Designing a nanobody against a HypC/HybG/HupF family chaperone

This site on a Patescibacteria hydrogenase formation chaperone mixes oily strand residues with charges and loop amides. A binder must cover the nonpolar surface while compensating polar groups for the water they lose.

Target sequence: MCLSIPVKILEIKKNKAIVDFIGKKEEVDVQLMPNVKIGDYALISNGFIIKKISAQEAEEIFNVIKPKEGKEEK

Starting nanobody: QVQLQESGGGLVQPGGSLRLSCAASGRTFSDSAVSWFRQAPGKEREFVAVALWDIDKTFYADSVQGRFTVSRDDAKNTVYLQMNSLKPEDTAVYYCAIRDQLGIFSYKDYWGQGTQVTVSA

The predicted pose of the binder on its target:
């Protein structure tokens, strides 16, 4: 299964971070990218942060994977 | 029962090379993440390399980038860490680990017992 999941960093612990994924808090491993900061957006694979991304990149990815309210447009 | 066994450690001179092996039993490598970590005396265990087979990417710590290479042999169910241009600061016990993904944010890690690498003149 090939998944790269966008998240926002909410909290930094020693080897872990608490992240926001579609309004839910989750825990991920930061050891591959120890220089992430609170407020950064990142991609996750296999429980690891594998890449920092811009807020614009994250929003574009979220728009592809996140269901929209049915009353918007479509 | 998953068991991991590292081998190939030893004493080597600076500038030398070693190849570590990680053989798995009770499980085959598949879409799992396979990693190498090391722990030097008096220090915490640190990341060396992680291969994410499902996205075909391998990550290396800055301190080993360009010198270490991860590979695998599926027929032998073995993962390798090729270590070139070794330095005294590479001295550590090296561990391999397999990460099984149970859900998007849920996983289970299995660790080997470690193999000693000593780089000394």
């Amino acid at each position: 299964m090939c998944l790269s999941i966008p998240v926002k960093i909410l909290e930094i612990k020693k080897n872990k971070a608490i992240v926001d994924f579609i309004g839910k808090k989750e825990e991920v491993d930061v050891q591959l990218m120890p220089n992430v900061k609170i407020g950064d957006y990142a991609l996750i694979s296999n429980g690891f942060i594998i890449k920092k991304i811009s807020a614009q990149e994250a929003e574009e990815i979220f728009n592809v994977i996140k269901p929209k309210e049915g009353k918007e447009e479509k | 029962q998953v068991q991991l066994q590292e081998s190939g450690g030893g004493l080597v001179q600076p500038g030398g090379s070693l190849r570590l092996s990680c053989a798995a039993s009770g499980r085959t490598f598949s879409d799992s993440a396979v990693s190498w970590f090391r722990q030097a005396p008096g220090k915490e265990r640190e990341f060396v390399a992680v291969a994410l087979w499902d996205i075909d990417k391998t990550f290396y710590a800055d301190s080993v980038q360009g010198r270490f290479t991860v590979s695998r042999d599926d027929a032998k169910n073995t993962v390798y860490l090729q270590m070139n241009s070794l330095k005294p600061e590479d001295t550590a016990v090296y561990y391999c680990a397999i990460r099984d993904q149970l859900g998007i944010f849920s996983y289970k890690d299995y660790w080997g017992q470690g193999t000693q690498v000593t780089v000394s003149a």

All structures here are computer models, and their effects on binding are predicted, not measured. Numbering runs sequentially along each chain, not by an antibody scheme. Each round mutates the parent, the best nanobody so far, which is replaced only when a variant improves on it.

1. Q: What do A33→V + L52→V + F105→M do, one in each binding loop (CDR)? A: They are predicted to weaken binding greatly. In the parent, A33 and L52 meet target N46, while F105 lies against target V7, F21, E26 and V28. Flexible methionine may cover that patch poorly, but the variant cannot be placed reliably, so its contacts are unknown.

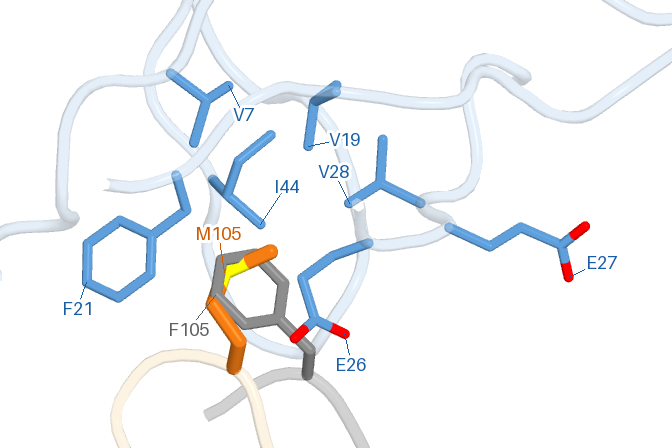
F105→M, with the old side chain gray, the new one orange, and target residues including V7, F21 and V28 blue. Here and below, any dashes link polar atoms that lie close in one sampled model; the description keeps to bonds found in a majority of the models.

2. Q: How does V50→A + R99→E + Q101→E fare? A: Predicted binding weakens sharply, with no dependable pose. R99 in CDR3 forms a salt bridge with target D29, hydrogen-bonds to the target's N46 backbone and touches its F48. Glutamate would probably repel D29, and alanine offers less than V50 to target L32 and F48.

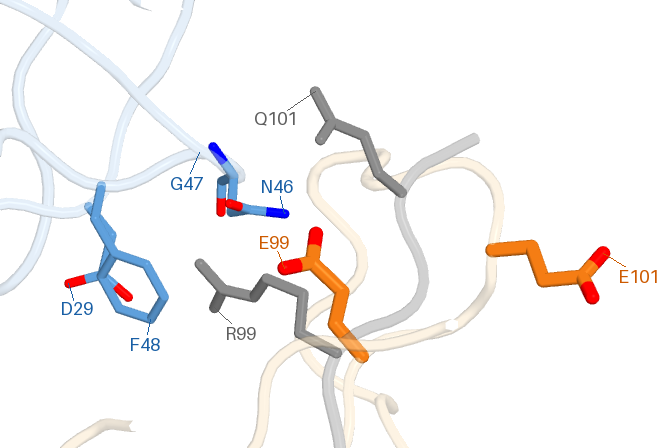
R99→E + Q101→E on the parent's pose, with target D29, N46, G47 and F48.

3. Q: What about I55→Y + F59→Y + R99→H? A: Much weaker binding is predicted, and placement is uncertain. In CDR2, I55 only grazes the target, while F59 covers target L32 and I50, nonpolar partners for an added hydroxyl. Histidine, short and mostly neutral, is unlikely to preserve arginine's salt bridge.

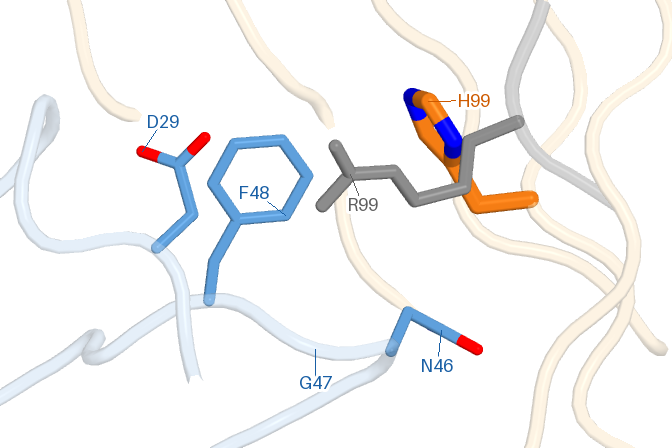
R99→H beside target D29, N46, G47 and F48.

4. Q: What follows from D31→T + L52→V + F105→W? A: The set is predicted to weaken binding severely. D31 in CDR1 merely brushes target N46. Valine may fall short of L52's partners, target N46 and F48, and tryptophan may crowd F105's patch, though no trustworthy pose confirms either.

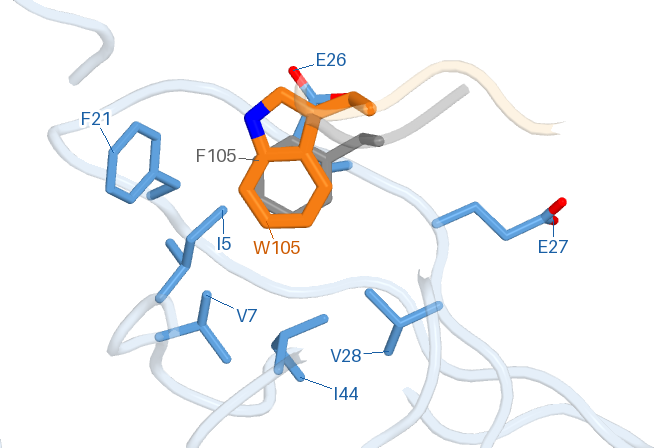
F105→W near target V7, F21, E26 and V28.

5. Q: What happens with L52→I + F59→L + F105→L? A: Modelled binding is far weaker and the pose unresolved. All three positions stay hydrophobic, but branching shifts beside target F48, and the rings against target L32 and F21 disappear. Shape apparently matters as well as oiliness.

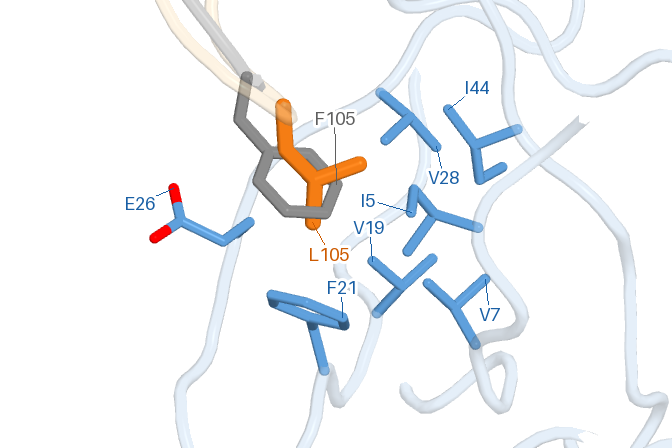
F105→L near target V7, F21, E26 and V28.

6. Q: And V50→I + I55→T + R99→T? A: These are predicted to weaken binding greatly, leaving no convincing fit. Threonine lacks the charge and reach that R99 brings to target D29. Extra bulk at binder position 50, against target L32 and F48, could also contribute.

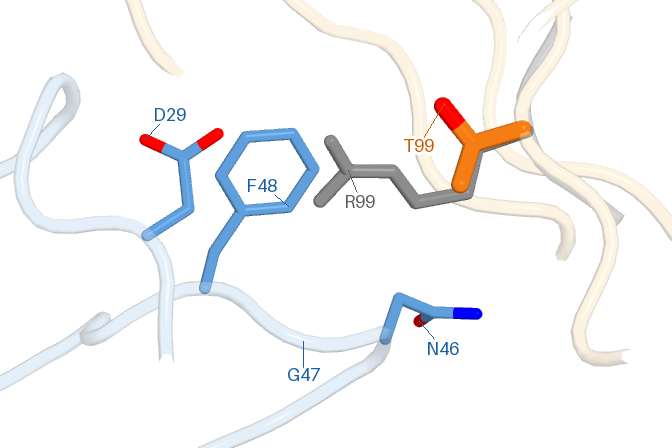
R99→T on the parent's pose, with target D29, N46 and F48.

7. Q: What does L52→M + Q101→M + I104→F do? A: It is predicted to strengthen binding and becomes the parent. M52 keeps target N46 and F48 and adds target S45 and I50, plausibly because its unbranched chain reaches farther. M101 trades a hydrogen bond to target N46 for packing, and F104 meets target I5 as isoleucine does. Binder V50 loses contact with target F48. No single mutation can take the credit.

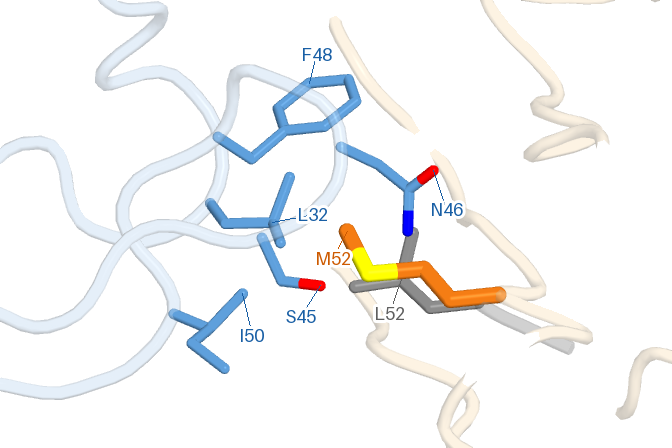
L52→M among target S45, N46, F48 and I50.

8. Q: How does M52→D + D54→G + M101→L compare? A: Predicted binding weakens drastically, and no pose is credible. Aspartate would put a charge beside nonpolar target F48 and I50. Glycine removes D54's side chain, probably costing its hydrogen bond to target N46, while leucine reshapes another partner of that asparagine.

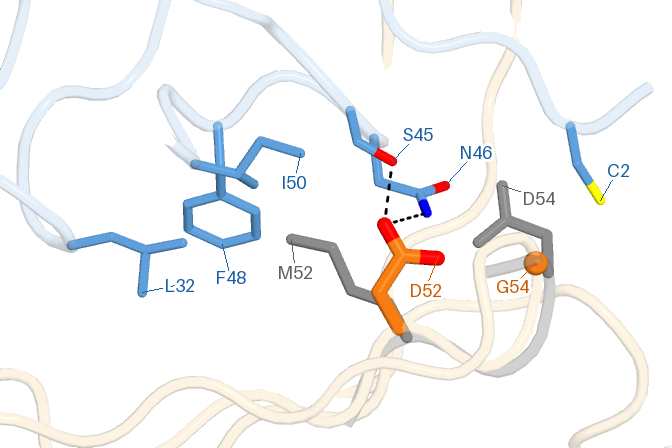
M52→D + D54→G near target N46, F48 and I50.

9. Q: What comes of A33→Y + V50→I + F105→I? A: Binding is expected to be much weaker. Tyrosine may not fit where little A33 meets target N46, and isoleucine lacks F105's flat face, which in this parent also reaches target I44. The new contacts remain uncertain.

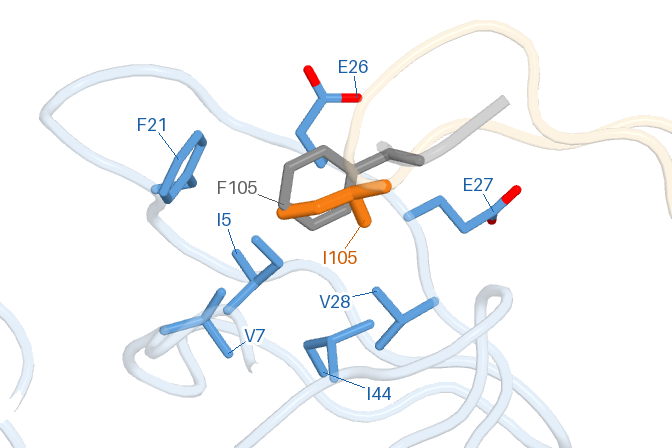
F105→I near target V7, F21, V28 and I44.

10. Q: What about D54→E + R99→S + F105→I? A: A large weakening is predicted, without a settled pose. Glutamate's extra carbon may misalign the hydrogen bond to target N46, serine cannot form a salt bridge with target D29, and the ring against target F21 is gone.

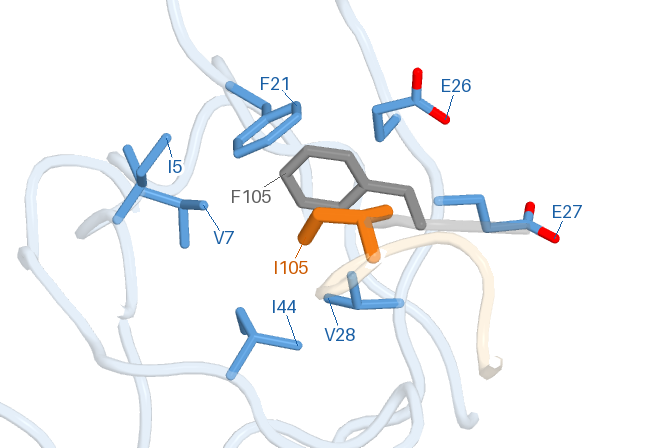
F105→I with target I5, V7, F21 and V28.

11. Q: How does I55→G + M101→F + F104→W fare? A: It is predicted to weaken binding sharply. Glycine deletes the side chain now touching target C2 and may loosen CDR2. Bulkier groups might crowd target N46 and I5, but the model is too uncertain to show this.

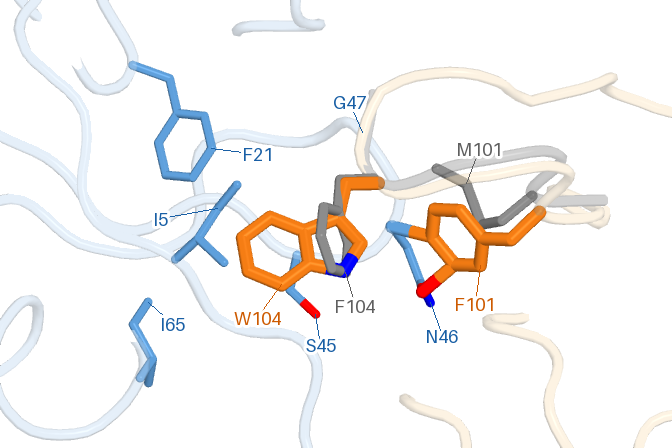
F104→W + M101→F near target I5, F21 and N46.

12. Q: What results from M52→F + R99→K + Y107→N? A: Computed binding is far weaker, with placement in doubt. Lysine keeps the charge but lacks arginine's flat, multiply hydrogen-bonding tip. Phenylalanine is stiffer than M52, and asparagine may not reach target K16 and G47, which Y107 respectively hydrogen-bonds to and rests on.

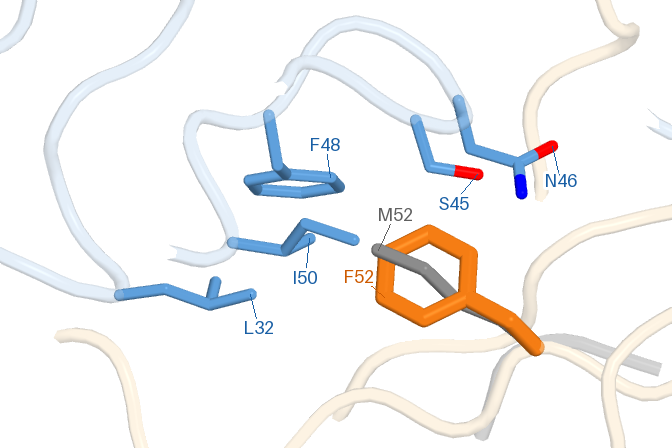
M52→F on the parent's pose, with target S45, N46, F48 and I50.

13. Q: And F59→L + R99→Q + F104→L? A: These are predicted to weaken binding greatly, and no clear pose emerges. Glutamine can donate hydrogen bonds but offers target D29 no charge. The leucines probably cover less of target L32, I50 and I5 than the rings do.

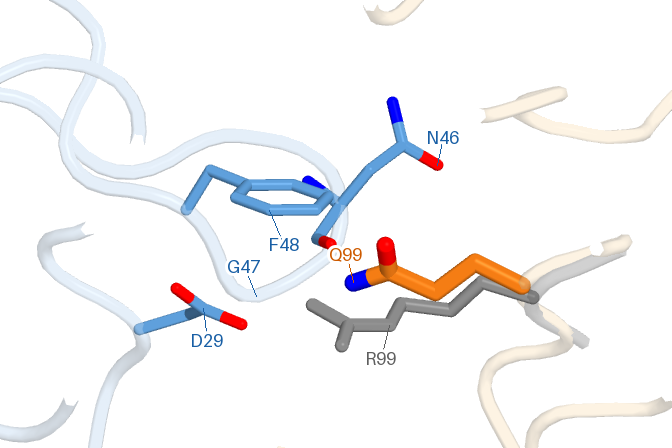
R99→Q on the parent's pose, with target D29, N46 and F48.

14. Q: What does F29→V + D31→N + S32→H do in CDR1? A: Stronger binding is predicted, and all three carry forward. None of these positions touches the target consistently, before or after, so contacts do not explain the gain. Altered loop shape or the loss of a negative charge might contribute.

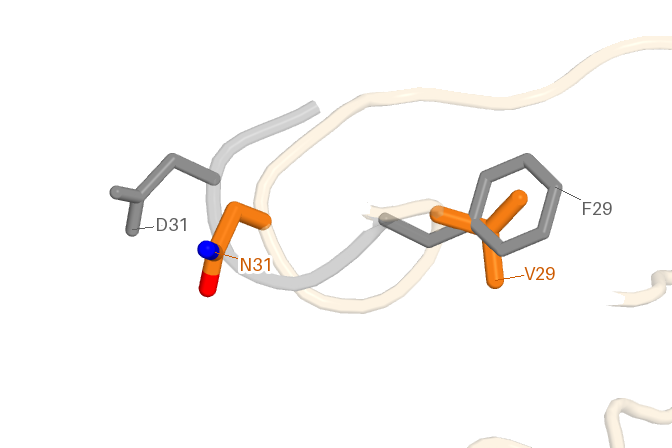
F29→V + D31→N, with no target residue close enough to draw.

15. Q: How does D100→E + L102→Y + G103→S fare in CDR3? A: It is predicted to strengthen binding and becomes the parent. Neither old nor new residues make lasting target contacts. Elsewhere, I55 gains packing against target L3, and R99 against its salt-bridge partner, target D29, suggesting an indirect adjustment of the loops.

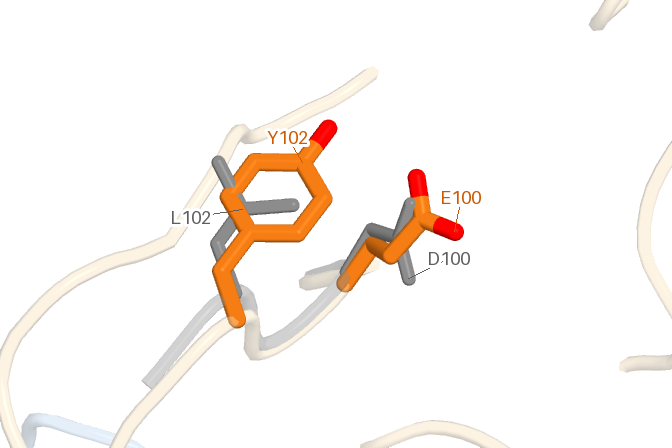
D100→E + L102→Y, with no target residue within drawing range.

16. Q: What follows from M52→V + F104→W + F105→T? A: Predicted binding weakens severely, and the fit is undetermined. The parent's F105 now shares target I5 with F104, besides covering target V7, F21, E26 and V28. Small, polar threonine probably leaves much of this bare, and valine lacks methionine's reach.

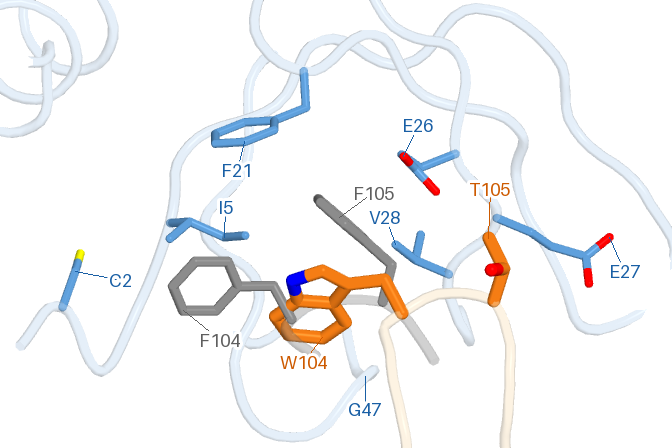
F105→T + F104→W on the parent's pose, with target I5, F21 and V28.

17. Q: What about D54→Y + F59→L + Y107→R? A: Much weaker binding is predicted, with no reliable arrangement. The mutations may cost D54's hydrogen bond to target N46 and reduce coverage of target L32 and I50. Arginine replaces the ring on target G47 and could repel target K16.

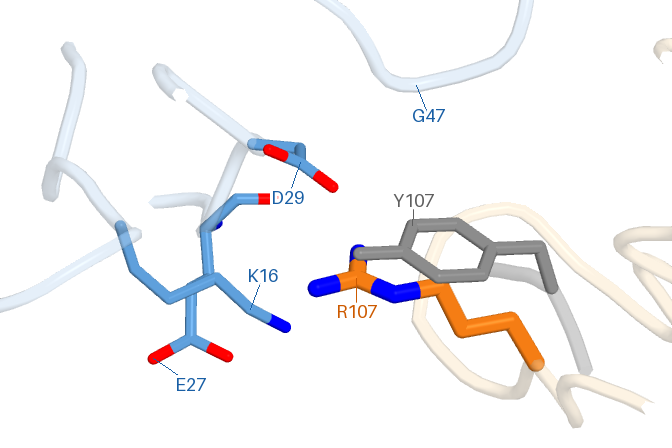
Y107→R on the parent's pose, with target K16, E27, D29 and G47.

18. Q: What does R99→H + F104→R + F105→Y do? A: It is predicted to weaken binding greatly. The salt bridge to target D29 is probably lost, while a charge and a hydroxyl would face the largely oily patch around target I5 and F21. With no secure pose, these explanations stay tentative.

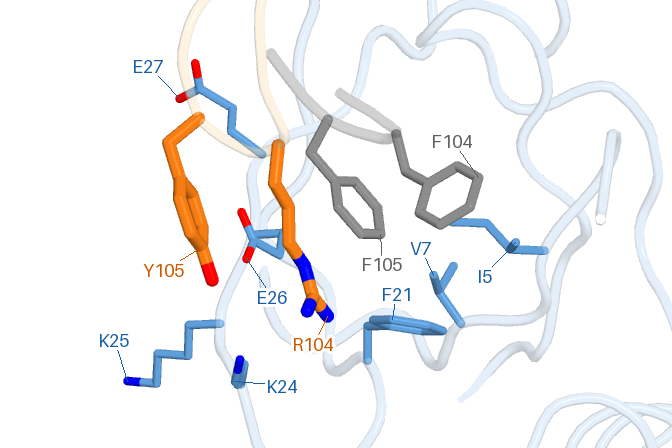
F105→Y + F104→R on the parent's pose, with target I5, V7, F21 and E26.

The best design comes from round 15 and combines the mutations of rounds 7, 14 and 15. It has a confidently modelled interface and is predicted to bind far more strongly than the start.

Final nanobody: QVQLQESGGGLVQPGGSLRLSCAASGRTVSNHAVSWFRQAPGKEREFVAVAMWDIDKTFYADSVQGRFTVSRDDAKNTVYLQMNSLKPEDTAVYYCAIREMYSFFSYKDYWGQGTQVTVSA

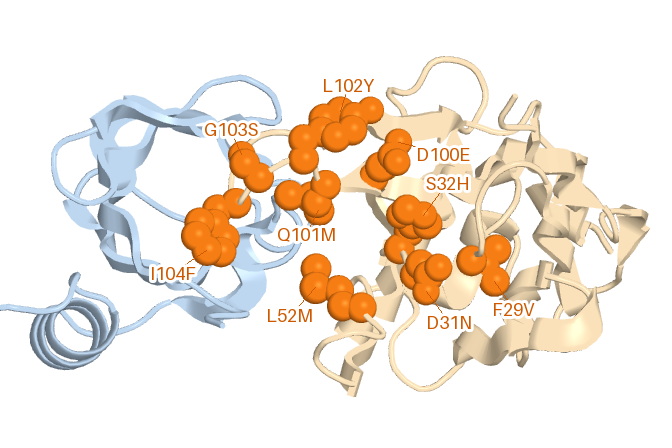
The final complex, with the target pale blue, the binder pale orange and side chains that differ from the start as orange spheres.

For this target, the predictions favor phenylalanines at binder positions 104 and 105 over the target's I5, V7, F21 and V28 patch, and another at 59 against target L32 and I50. They favor arginine at 99, linking target D29, N46 and F48, and flexible methionines at 52 and 101, which surround target N46 together with small A33 and hydrogen-bonding D54. Binder I55 and Y107 cover target L3 and G47. The untested framework residues F37 and F47 meet target Q31, and binder E44 pairs with target K14.

The predictions disfavor combinations that replace R99 or F105, even conservatively, or that put a short, charged or rigid side chain at 52. They leave more room at CDR1 and CDR3 positions without steady target contacts. Because every round changes three residues, each single-position preference remains an inference.